User: The target is the auto-transporter adhesin head GIN domain-containing protein from Sphingobacterium: MKLFSVFLFFIALQSCTVQRIGKKEKGSLYINTSIPAHSSLAISTEDASPFSIETKKSSTGRLKILNESEEIEMEKDKTFTLNVNQKGNIVFLNQSDQGTNIQLRVYNHTSKIIQKTNLIH

The starting nanobody, numbered sequentially along its chain, is: EVQLVESGGGLVQPGGSLTLSCAASGFKISLFTMAWYRQAPGKKRELVAGVDVLAITEYMDSVKGRFTISRDNAKNSVYLQMNSLRAEDTAVYYCAAESVVRLGLDYWGQGTLVTVSS

In silico complex, binder last:
Amino acid sequence: MKLFSVFLFFIALQSCTVQRIGKKEKGSLYINTSIPAHSSLAISTEDASPFSIETKKSSTGRLKILNESEEIEMEKDKTFTLNVNQKGNIVFLNQSDQGTNIQLRVYNHTSKIIQKTNLIH
Amino acid sequence: EVQLVESGGGLVQPGGSLTLSCAASGFKISLFTMAWYRQAPGKKRELVAGVDVLAITEYMDSVKGRFTISRDNAKNSVYLQMNSLRAEDTAVYYCAAESVVRLGLDYWGQGTLVTVSS
Repeated sequence: MKLFSVFLFFIALQSCTVQRIGKKEKGSLYINTSIPAHSSLAISTEDASPFSIETKKSSTGRLKILNESEEIEMEKDKTFTLNVNQKGNIVFLNQSDQGTNIQLRVYNHTSKIIQKTNLIH
Repeated sequence: EVQLVESGGGLVQPGGSLTLSCAASGFKISLFTMAWYRQAPGKKRELVAGVDVLAITEYMDSVKGRFTISRDNAKNSVYLQMNSLRAEDTAVYYCAAESVVRLGLDYWGQGTLVTVSS
């Protein structure tokens, strides 16, 4: 049995949950959003169930993707496809001084998609 | 084999300094938010300091300006510099790691004792 860890470790005492409007089409959720400078965006499911994500950035800003086993440097206009396991979280990191836009297609999900932006003050 | 191993605890006089170290093995801390917690006798465990994957730090109010957390991803280690120590800082200090990519996954060290006494 998995106990919910109340590891309320928040540097992140300032973290925010942000819900973005997405367009649903044929079982996919399409999201266009901006990741602010020095910020992260996390994508997960409400019940921690698996899902898939297709993503690309259309600008030259630097973004990294963190997933279960790797850090991926995003290339402009290259599509990345990620399959996210049970209790998985996909994190986009913007370590640069400029906001950077990304496009997301979330699919194979069976529960509501949660978007969370961590802004630390 | 996953481990977090704390070191650097000991006995120190009020106003003194200690550096705690936490060496991680079996995983890369670059995918984790790292933290120090402490637990004094008869009290609940409390968050002392944390450092996230963007290297942004936070501190509990009572240690701000006295304690500094840092991470070195290349050495897979986290540190807590403790200055101007007070009797109320006496506690067992624990290193903890919270995965940013695997929800609910956290690792804990065994703890290192810090005693501040004259």

Expert: All structures and outcomes discussed here are computed predictions, and none has been tested experimentally.

User: Does G50->M + D52->Q + A97->I in the nanobody sacrifice binding strength?

Expert: Yes, predicted strength falls sharply. In the starting binder's CDR2, G50 grazes target F9 and D52 rests against target I120, while A97 in CDR3 has no consistent partner. The mutant cannot be placed reliably on the target, and no single replacement can be blamed. The starting sequence remains the working design.

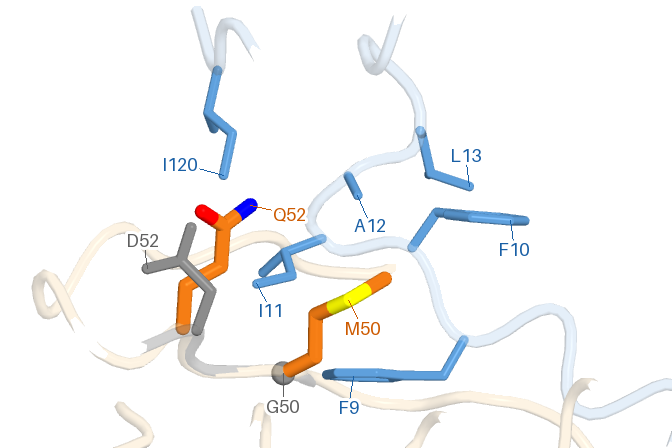
D52->Q and G50->M are laid onto the earlier pose near target F9 and I120, with old side chains gray, new ones orange and target residues blue. In every panel, a dashed line is a polar contact in that particular model; only those that persist from model to model count as bonds in the text.

User: I'm worried T33->S + V100->T + L103->K might wreck binding. Should I be?

Expert: Yes, binding is predicted to worsen greatly. Binder T33 touches target F9, V100 meets target V91 and makes a backbone hydrogen bond to N89, and L103 lies against target K87 and N89, pairing backbones with K87. The mutant has no dependable pose. Making two hydrophobic CDR3 residues polar may be costly, though the three effects cannot be separated. None is kept.

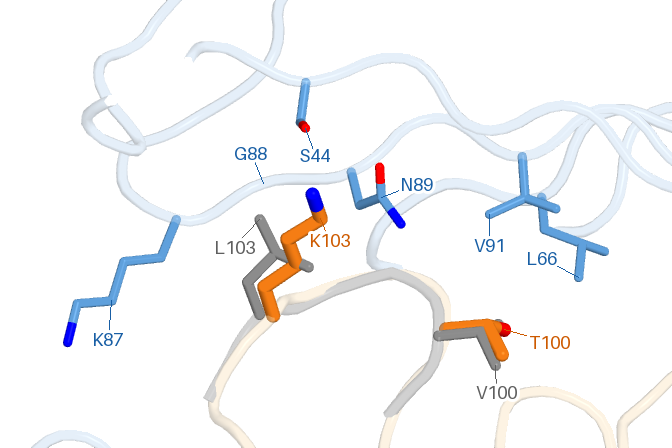
L103->K and V100->T are laid onto the earlier pose beside target K87, N89 and V91.

User: Does L31->G confer improved recognition of the target?

Expert: No, predicted recognition worsens. L31 in CDR1 nestles against target L66 and S69, and with glycine the binder's placement becomes uncertain. Removing the side chain probably gives up that contact and may loosen the loop. The working design is unchanged.

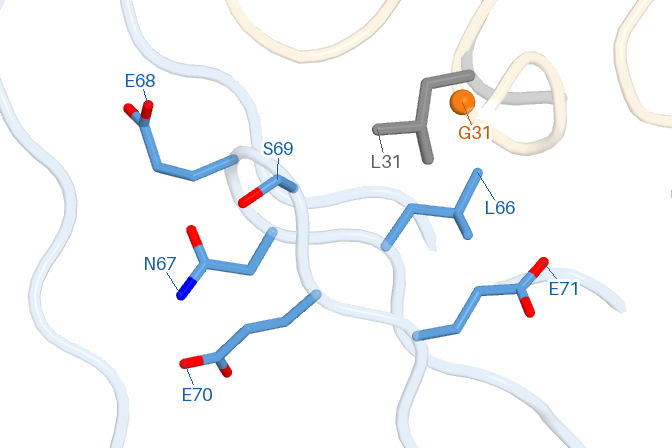
L31->G is shown beside target residues L66 through E71.

User: Identify the impact of V101->Q on the binding strength of this binder.

Expert: Computed binding strength decreases steeply. V101 in CDR3 sits against target L66, N67 and E68, and its backbone hydrogen-bonds to that of target N89. No convincing complex emerges with glutamine. A compact, beta-branched valine may support this backbone pairing better than a long polar side chain does, and V101 stays.

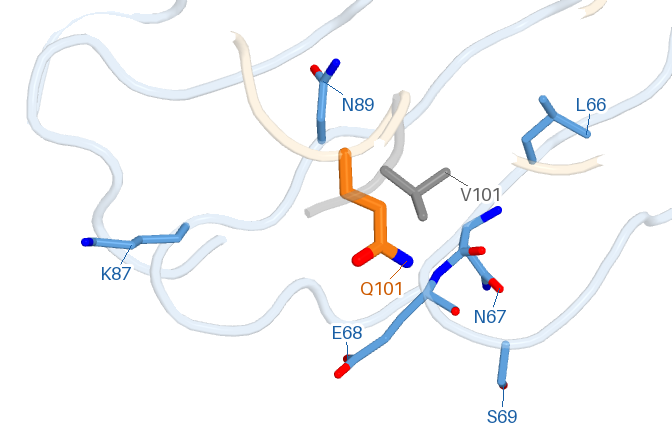
V101->Q is laid onto the earlier pose near target L66, N67, E68 and N89.

User: I'd welcome your opinion on whether G50->Y pushes the affinity of the binder up or down.

Expert: Neither direction, according to the prediction. Glycine only brushes target F9, whereas tyrosine hydrogen-bonds to target Q14 and the binder shifts position. A large residue evidently fits here, but a new hydrogen bond need not bring a net gain. The working design keeps G50.

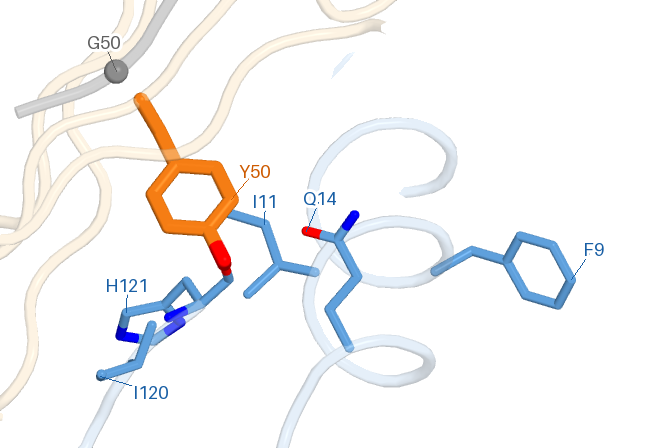
G50->Y is shown with target F9, I11 and Q14.

User: Does T33->W + E58->L + V101->Q sacrifice binding strength?

Expert: Yes, a large loss is predicted. Beforehand, binder T33 meets target F9, E58 in CDR2 skims target I120 and H121, and V101 contacts target L66 through E68. Afterwards the pose is unresolved. V101->Q is very damaging alone and could account for this, so little can be concluded about its companions. All three are dropped.

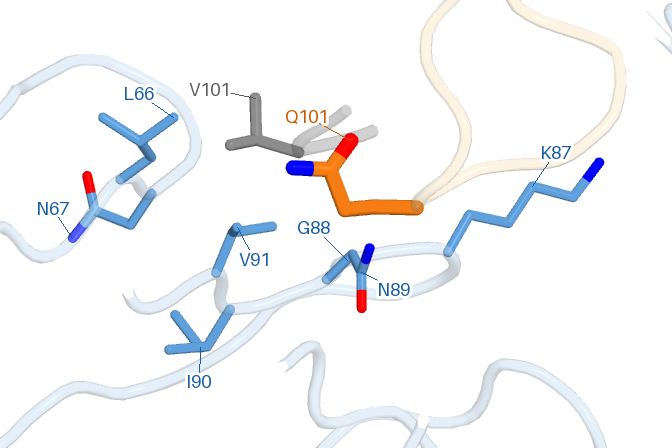
V101->Q from this mutant is laid onto the earlier pose near target L66, N67 and N89.

User: I'm worried R102->E might wreck binding. Should I be?

Expert: Yes, binding is expected to be much weaker. R102 in CDR3 forms a salt bridge with target E68, and the mutant finds no reliable placement. Reversing the charge plausibly turns attraction into repulsion, and R102 is retained.

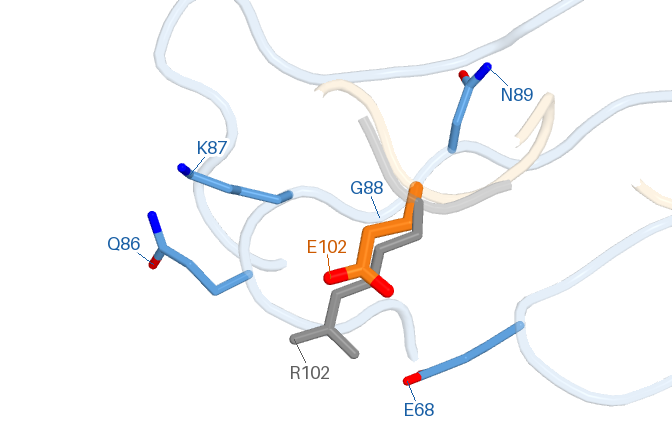
R102->E is laid onto the earlier pose beside target E68 and K87.

User: Does L31->K confer improved recognition of the target?

Expert: Yes, predicted recognition improves greatly. Where leucine leans on target L66 and S69, lysine hydrogen-bonds to the backbone of target N67, E68 and E70. Its ammonium group likely suits the carbonyl oxygens of this acidic turn. The binder shifts and loses the hydrogen bond from its S30 to target E71, apparently an affordable price. This mutant becomes the working design.

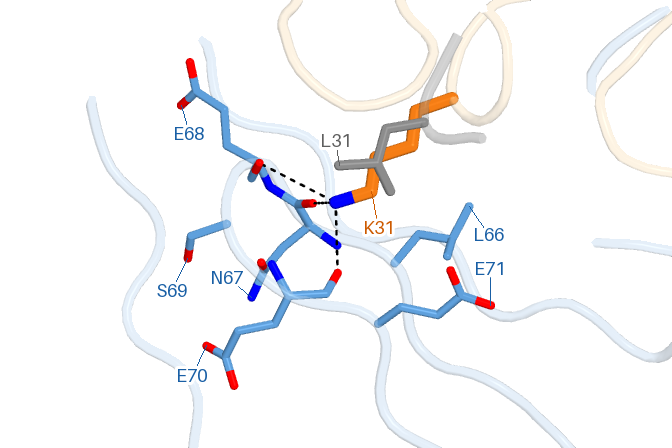
L31->K is shown with target N67, E68 and E70.

User: Identify the impact of L103->D on binding strength.

Expert: Modelled strength drops severely. In the working design, L103 lies along target K87, G88 and N89 and pairs backbones with K87. Aspartate leaves the pose uncertain. Despite the nearby target lysine, a negative charge seems unable to substitute for leucine's nonpolar contact, and the replacement is discarded.

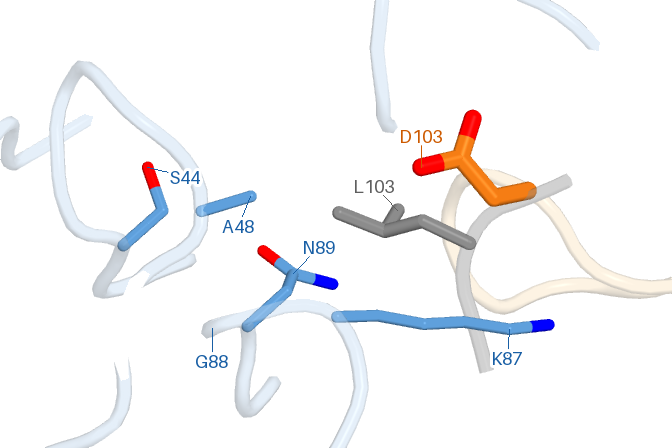
L103->D is shown beside target K87, G88 and N89.

User: In your opinion, does I29->L + S30->R + T33->Y push affinity up or down?

Expert: Up, in the prediction. Of these CDR1 positions, 29 has no lasting target contact with either residue. S30 has none in the working design, but R30 forms a salt bridge with target E71, although it also approaches the positive target K64. T33 only grazes target L119 and I120, while Y33 presses against I120 and H121 and hydrogen-bonds to H121.

Binder D52 also gains contact with target L119, and binder E98 gains a hydrogen bond to target H121. The longer side chains plausibly help by reaching further, but this mutant cannot divide the credit. All three replacements join K31 in the working design.

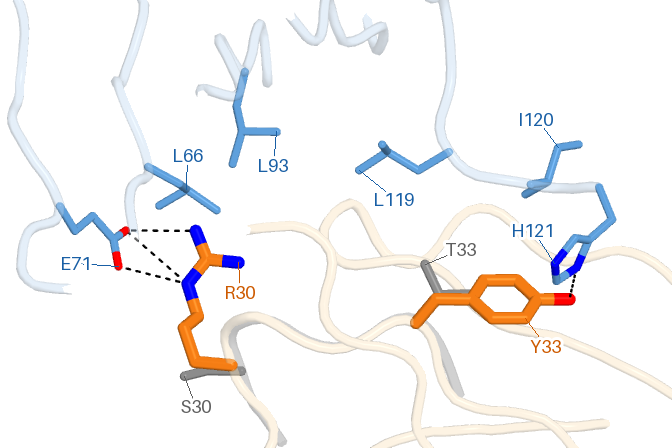
T33->Y and S30->R are shown with target E71, L119, I120 and H121.

User: Does Y33->F sacrifice binding strength?

Expert: Yes, predicted strength declines. Phenylalanine lacks the hydroxyl for bonding to target H121, and its ring holds no steady contact either. Binder D52 and V100 also lose touch with target L119. This suggests that the hydroxyl helps hold the target's C-terminal end against the binder. Y33 stays.

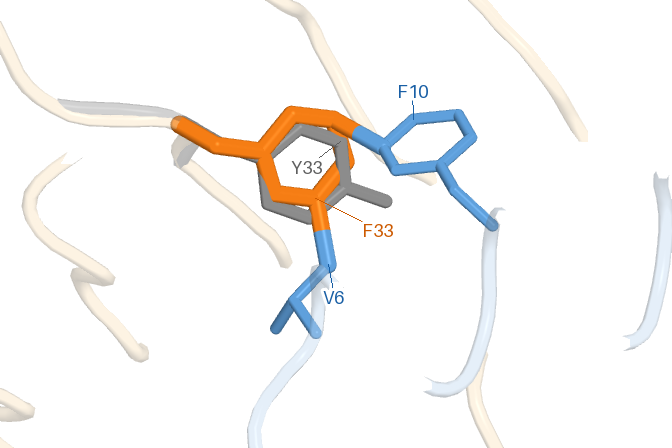
Y33->F is shown with the old binder laid onto the new pose, near target V6 and F10.

User: I'm worried Y33->T might wreck binding. Should I be?

Expert: Yes, binding is predicted to worsen. Threonine touches target I120 but not H121. Binder D52 loses target L119, and binder E58 loses both its contact with target H121 and its hydrogen bond to that residue's backbone. Because L29 and R30 remain, this reversion shows that tyrosine itself contributes, and it is kept.

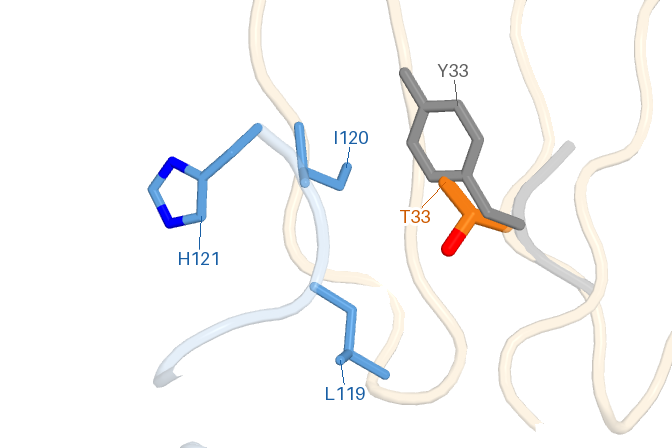
Y33->T is shown beside target L119, I120 and H121.

User: Does L103->Y confer improved recognition of the target?

Expert: No, modelled recognition worsens. Tyrosine preserves the backbone pairing and contact with target K87, reaches target S44 and A48, and hydrogen-bonds to S44. However, it gives up leucine's contacts with target G88 and N89. Fitting that loop may matter more than gaining new partners, and L103 remains.

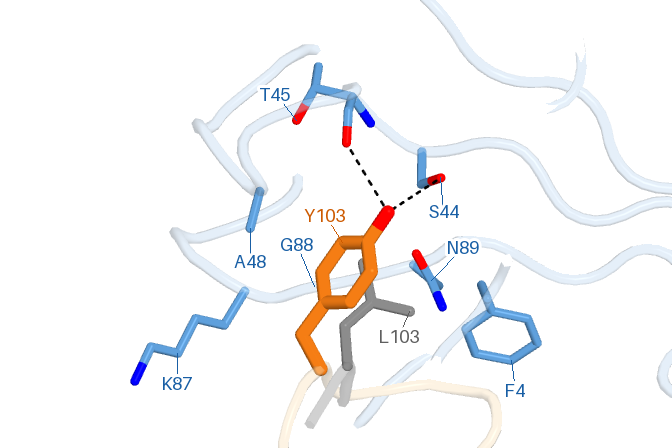
L103->Y is shown with target S44, A48, K87, G88 and N89.

User: Identify the impact of L103->V on binding strength.

Expert: Predicted strength decreases drastically. Leucine's fit along target K87 through N89 gives way to an undetermined pose. Valine is also hydrophobic, but it is shorter and branches closer to the backbone, so reach and shape probably count here. The working design keeps leucine.

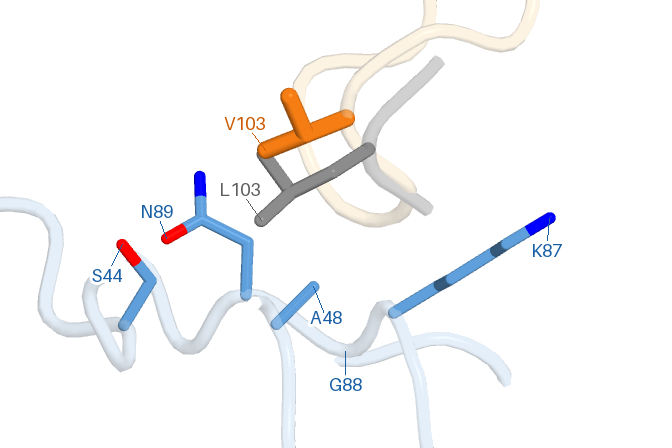
L103->V is laid onto the earlier pose near target K87, G88 and N89.

User: I'd welcome your view on whether I56->L + V101->L + L103->D pushes affinity up or down.

Expert: Far down, by the prediction. I56 in CDR2 normally touches target I120, while V101 and L103 pair backbones with target N89 and K87. The mutant yields no trustworthy arrangement. L103->D alone causes a large loss, so the two conservative replacements cannot be judged. None is carried forward.

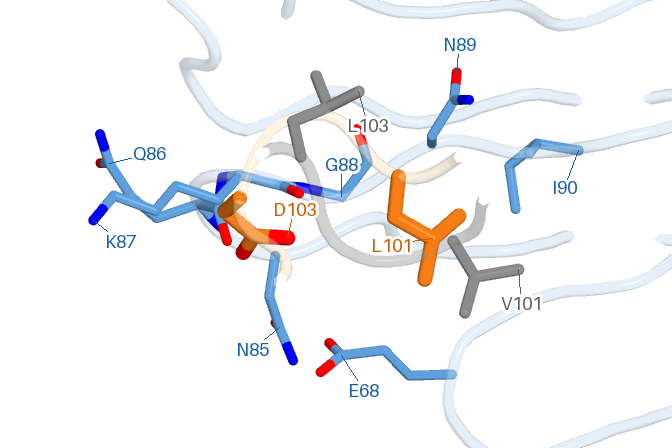
V101->L and L103->D are laid onto the earlier pose beside target E68, K87 and N89.

User: Does Y33->S + L54->T + V100->I sacrifice binding strength?

Expert: Yes, the expected loss is large. S33 loses tyrosine's hold on target I120 and H121. L54 in CDR2 spans target S39, L93 and Q95, whereas T54 reaches only L93. I100 keeps the backbone hydrogen bond to target N89 and contact with V91, but loses L119.

The pose shifts, bringing binder I56 to target H121 and binder L103 to target A48, while binder D52 and E58 part from target L119 and H121, respectively. Smaller side chains at 33 and 54 may explain the loss, though neither is isolated here. The working design stands.

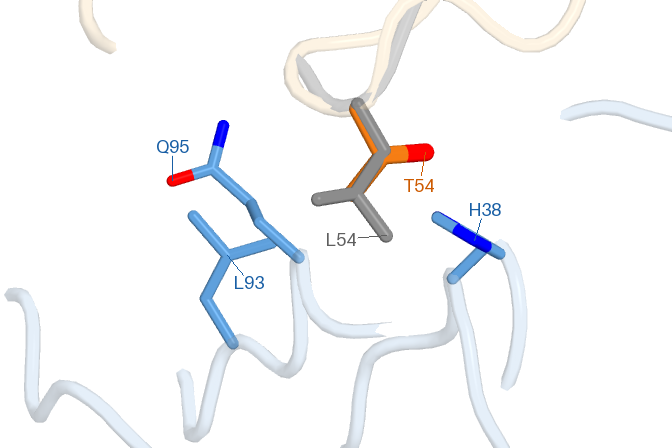
L54->T is shown with the old binder laid onto the new pose, near target H38, L93 and Q95.

User: Does K31->Q confer improved recognition of the target?

Expert: No, computed recognition worsens. Glutamine still hydrogen-bonds to the backbone of target N67, but no longer to E68 or E70. A neutral amide seems less able than a charged amine to engage the whole turn. K31 is retained.

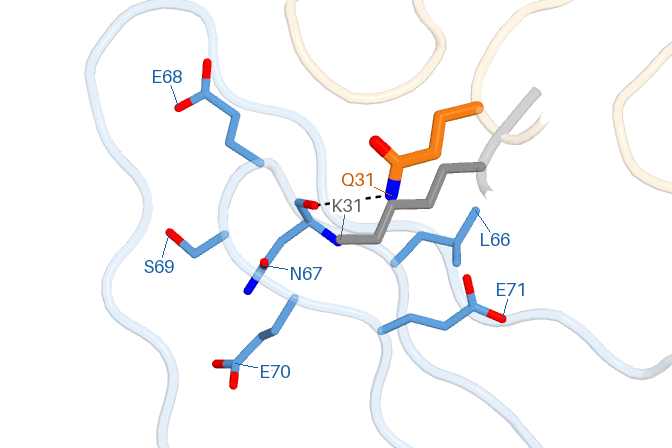
K31->Q is shown beside target N67, E68 and E70.

User: Identify the impact of L103->N on binding strength.

Expert: Strength is predicted to decrease greatly. Leucine follows the target's K87 to N89 loop, but with asparagine the binder has no well-defined position. Since asparagine is neutral, aspartate's result probably reflects more than charge: both lack leucine's nonpolar end. L103 stays.

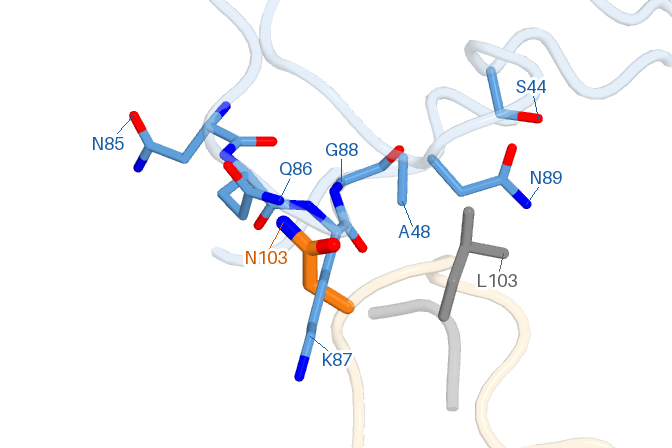
L103->N is laid onto the earlier pose near target K87, G88 and N89.

User: Which design comes out best, and what does this target want from a binder?

Expert: The best carries I29->L + S30->R + L31->K + T33->Y. It has a confidently modelled interface and is predicted to bind far better than the start.

Its sequence is: EVQLVESGGGLVQPGGSLTLSCAASGFKLRKFYMAWYRQAPGKKRELVAGVDVLAITEYMDSVKGRFTISRDNAKNSVYLQMNSLRAEDTAVYYCAAESVVRLGLDYWGQGTLVTVSS

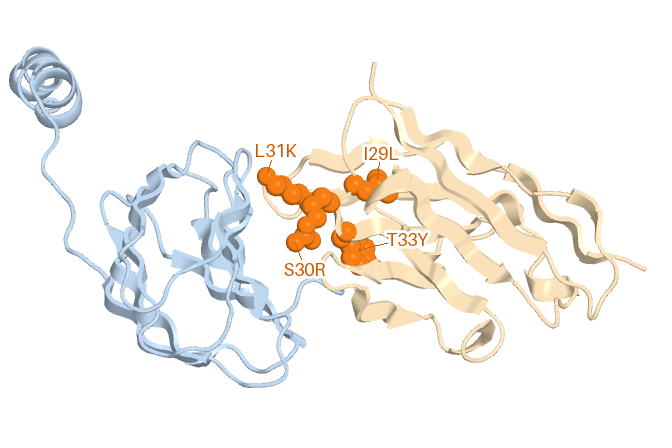
The whole final complex shows the target in pale blue and the binder in pale orange, with side chains that differ from the start as orange spheres.

In CDR1, the predictions favor lysine at 31, bonding to the backbone of target N67, E68 and E70, and tyrosine at 33, offering both ring and hydroxyl to target I120 and H121. Arginine at 30 pairs with target E71, though its separate benefit is untested. In CDR2, hydrophobic V53 and L54 cover target L93, while D52, I56 and E58 meet the target's C-terminal end.

In CDR3, they favor keeping V100, V101 and L103, which combine nonpolar contact with backbone hydrogen bonds to the target's K87 to N89 loop, along with a positive R102 facing target E68. They argue against glycine or glutamine at binder position 31, phenylalanine or threonine at 33, glutamine at 101 and glutamate at 102. At 103, leucine is preferred over every smaller, polar or aromatic alternative tried.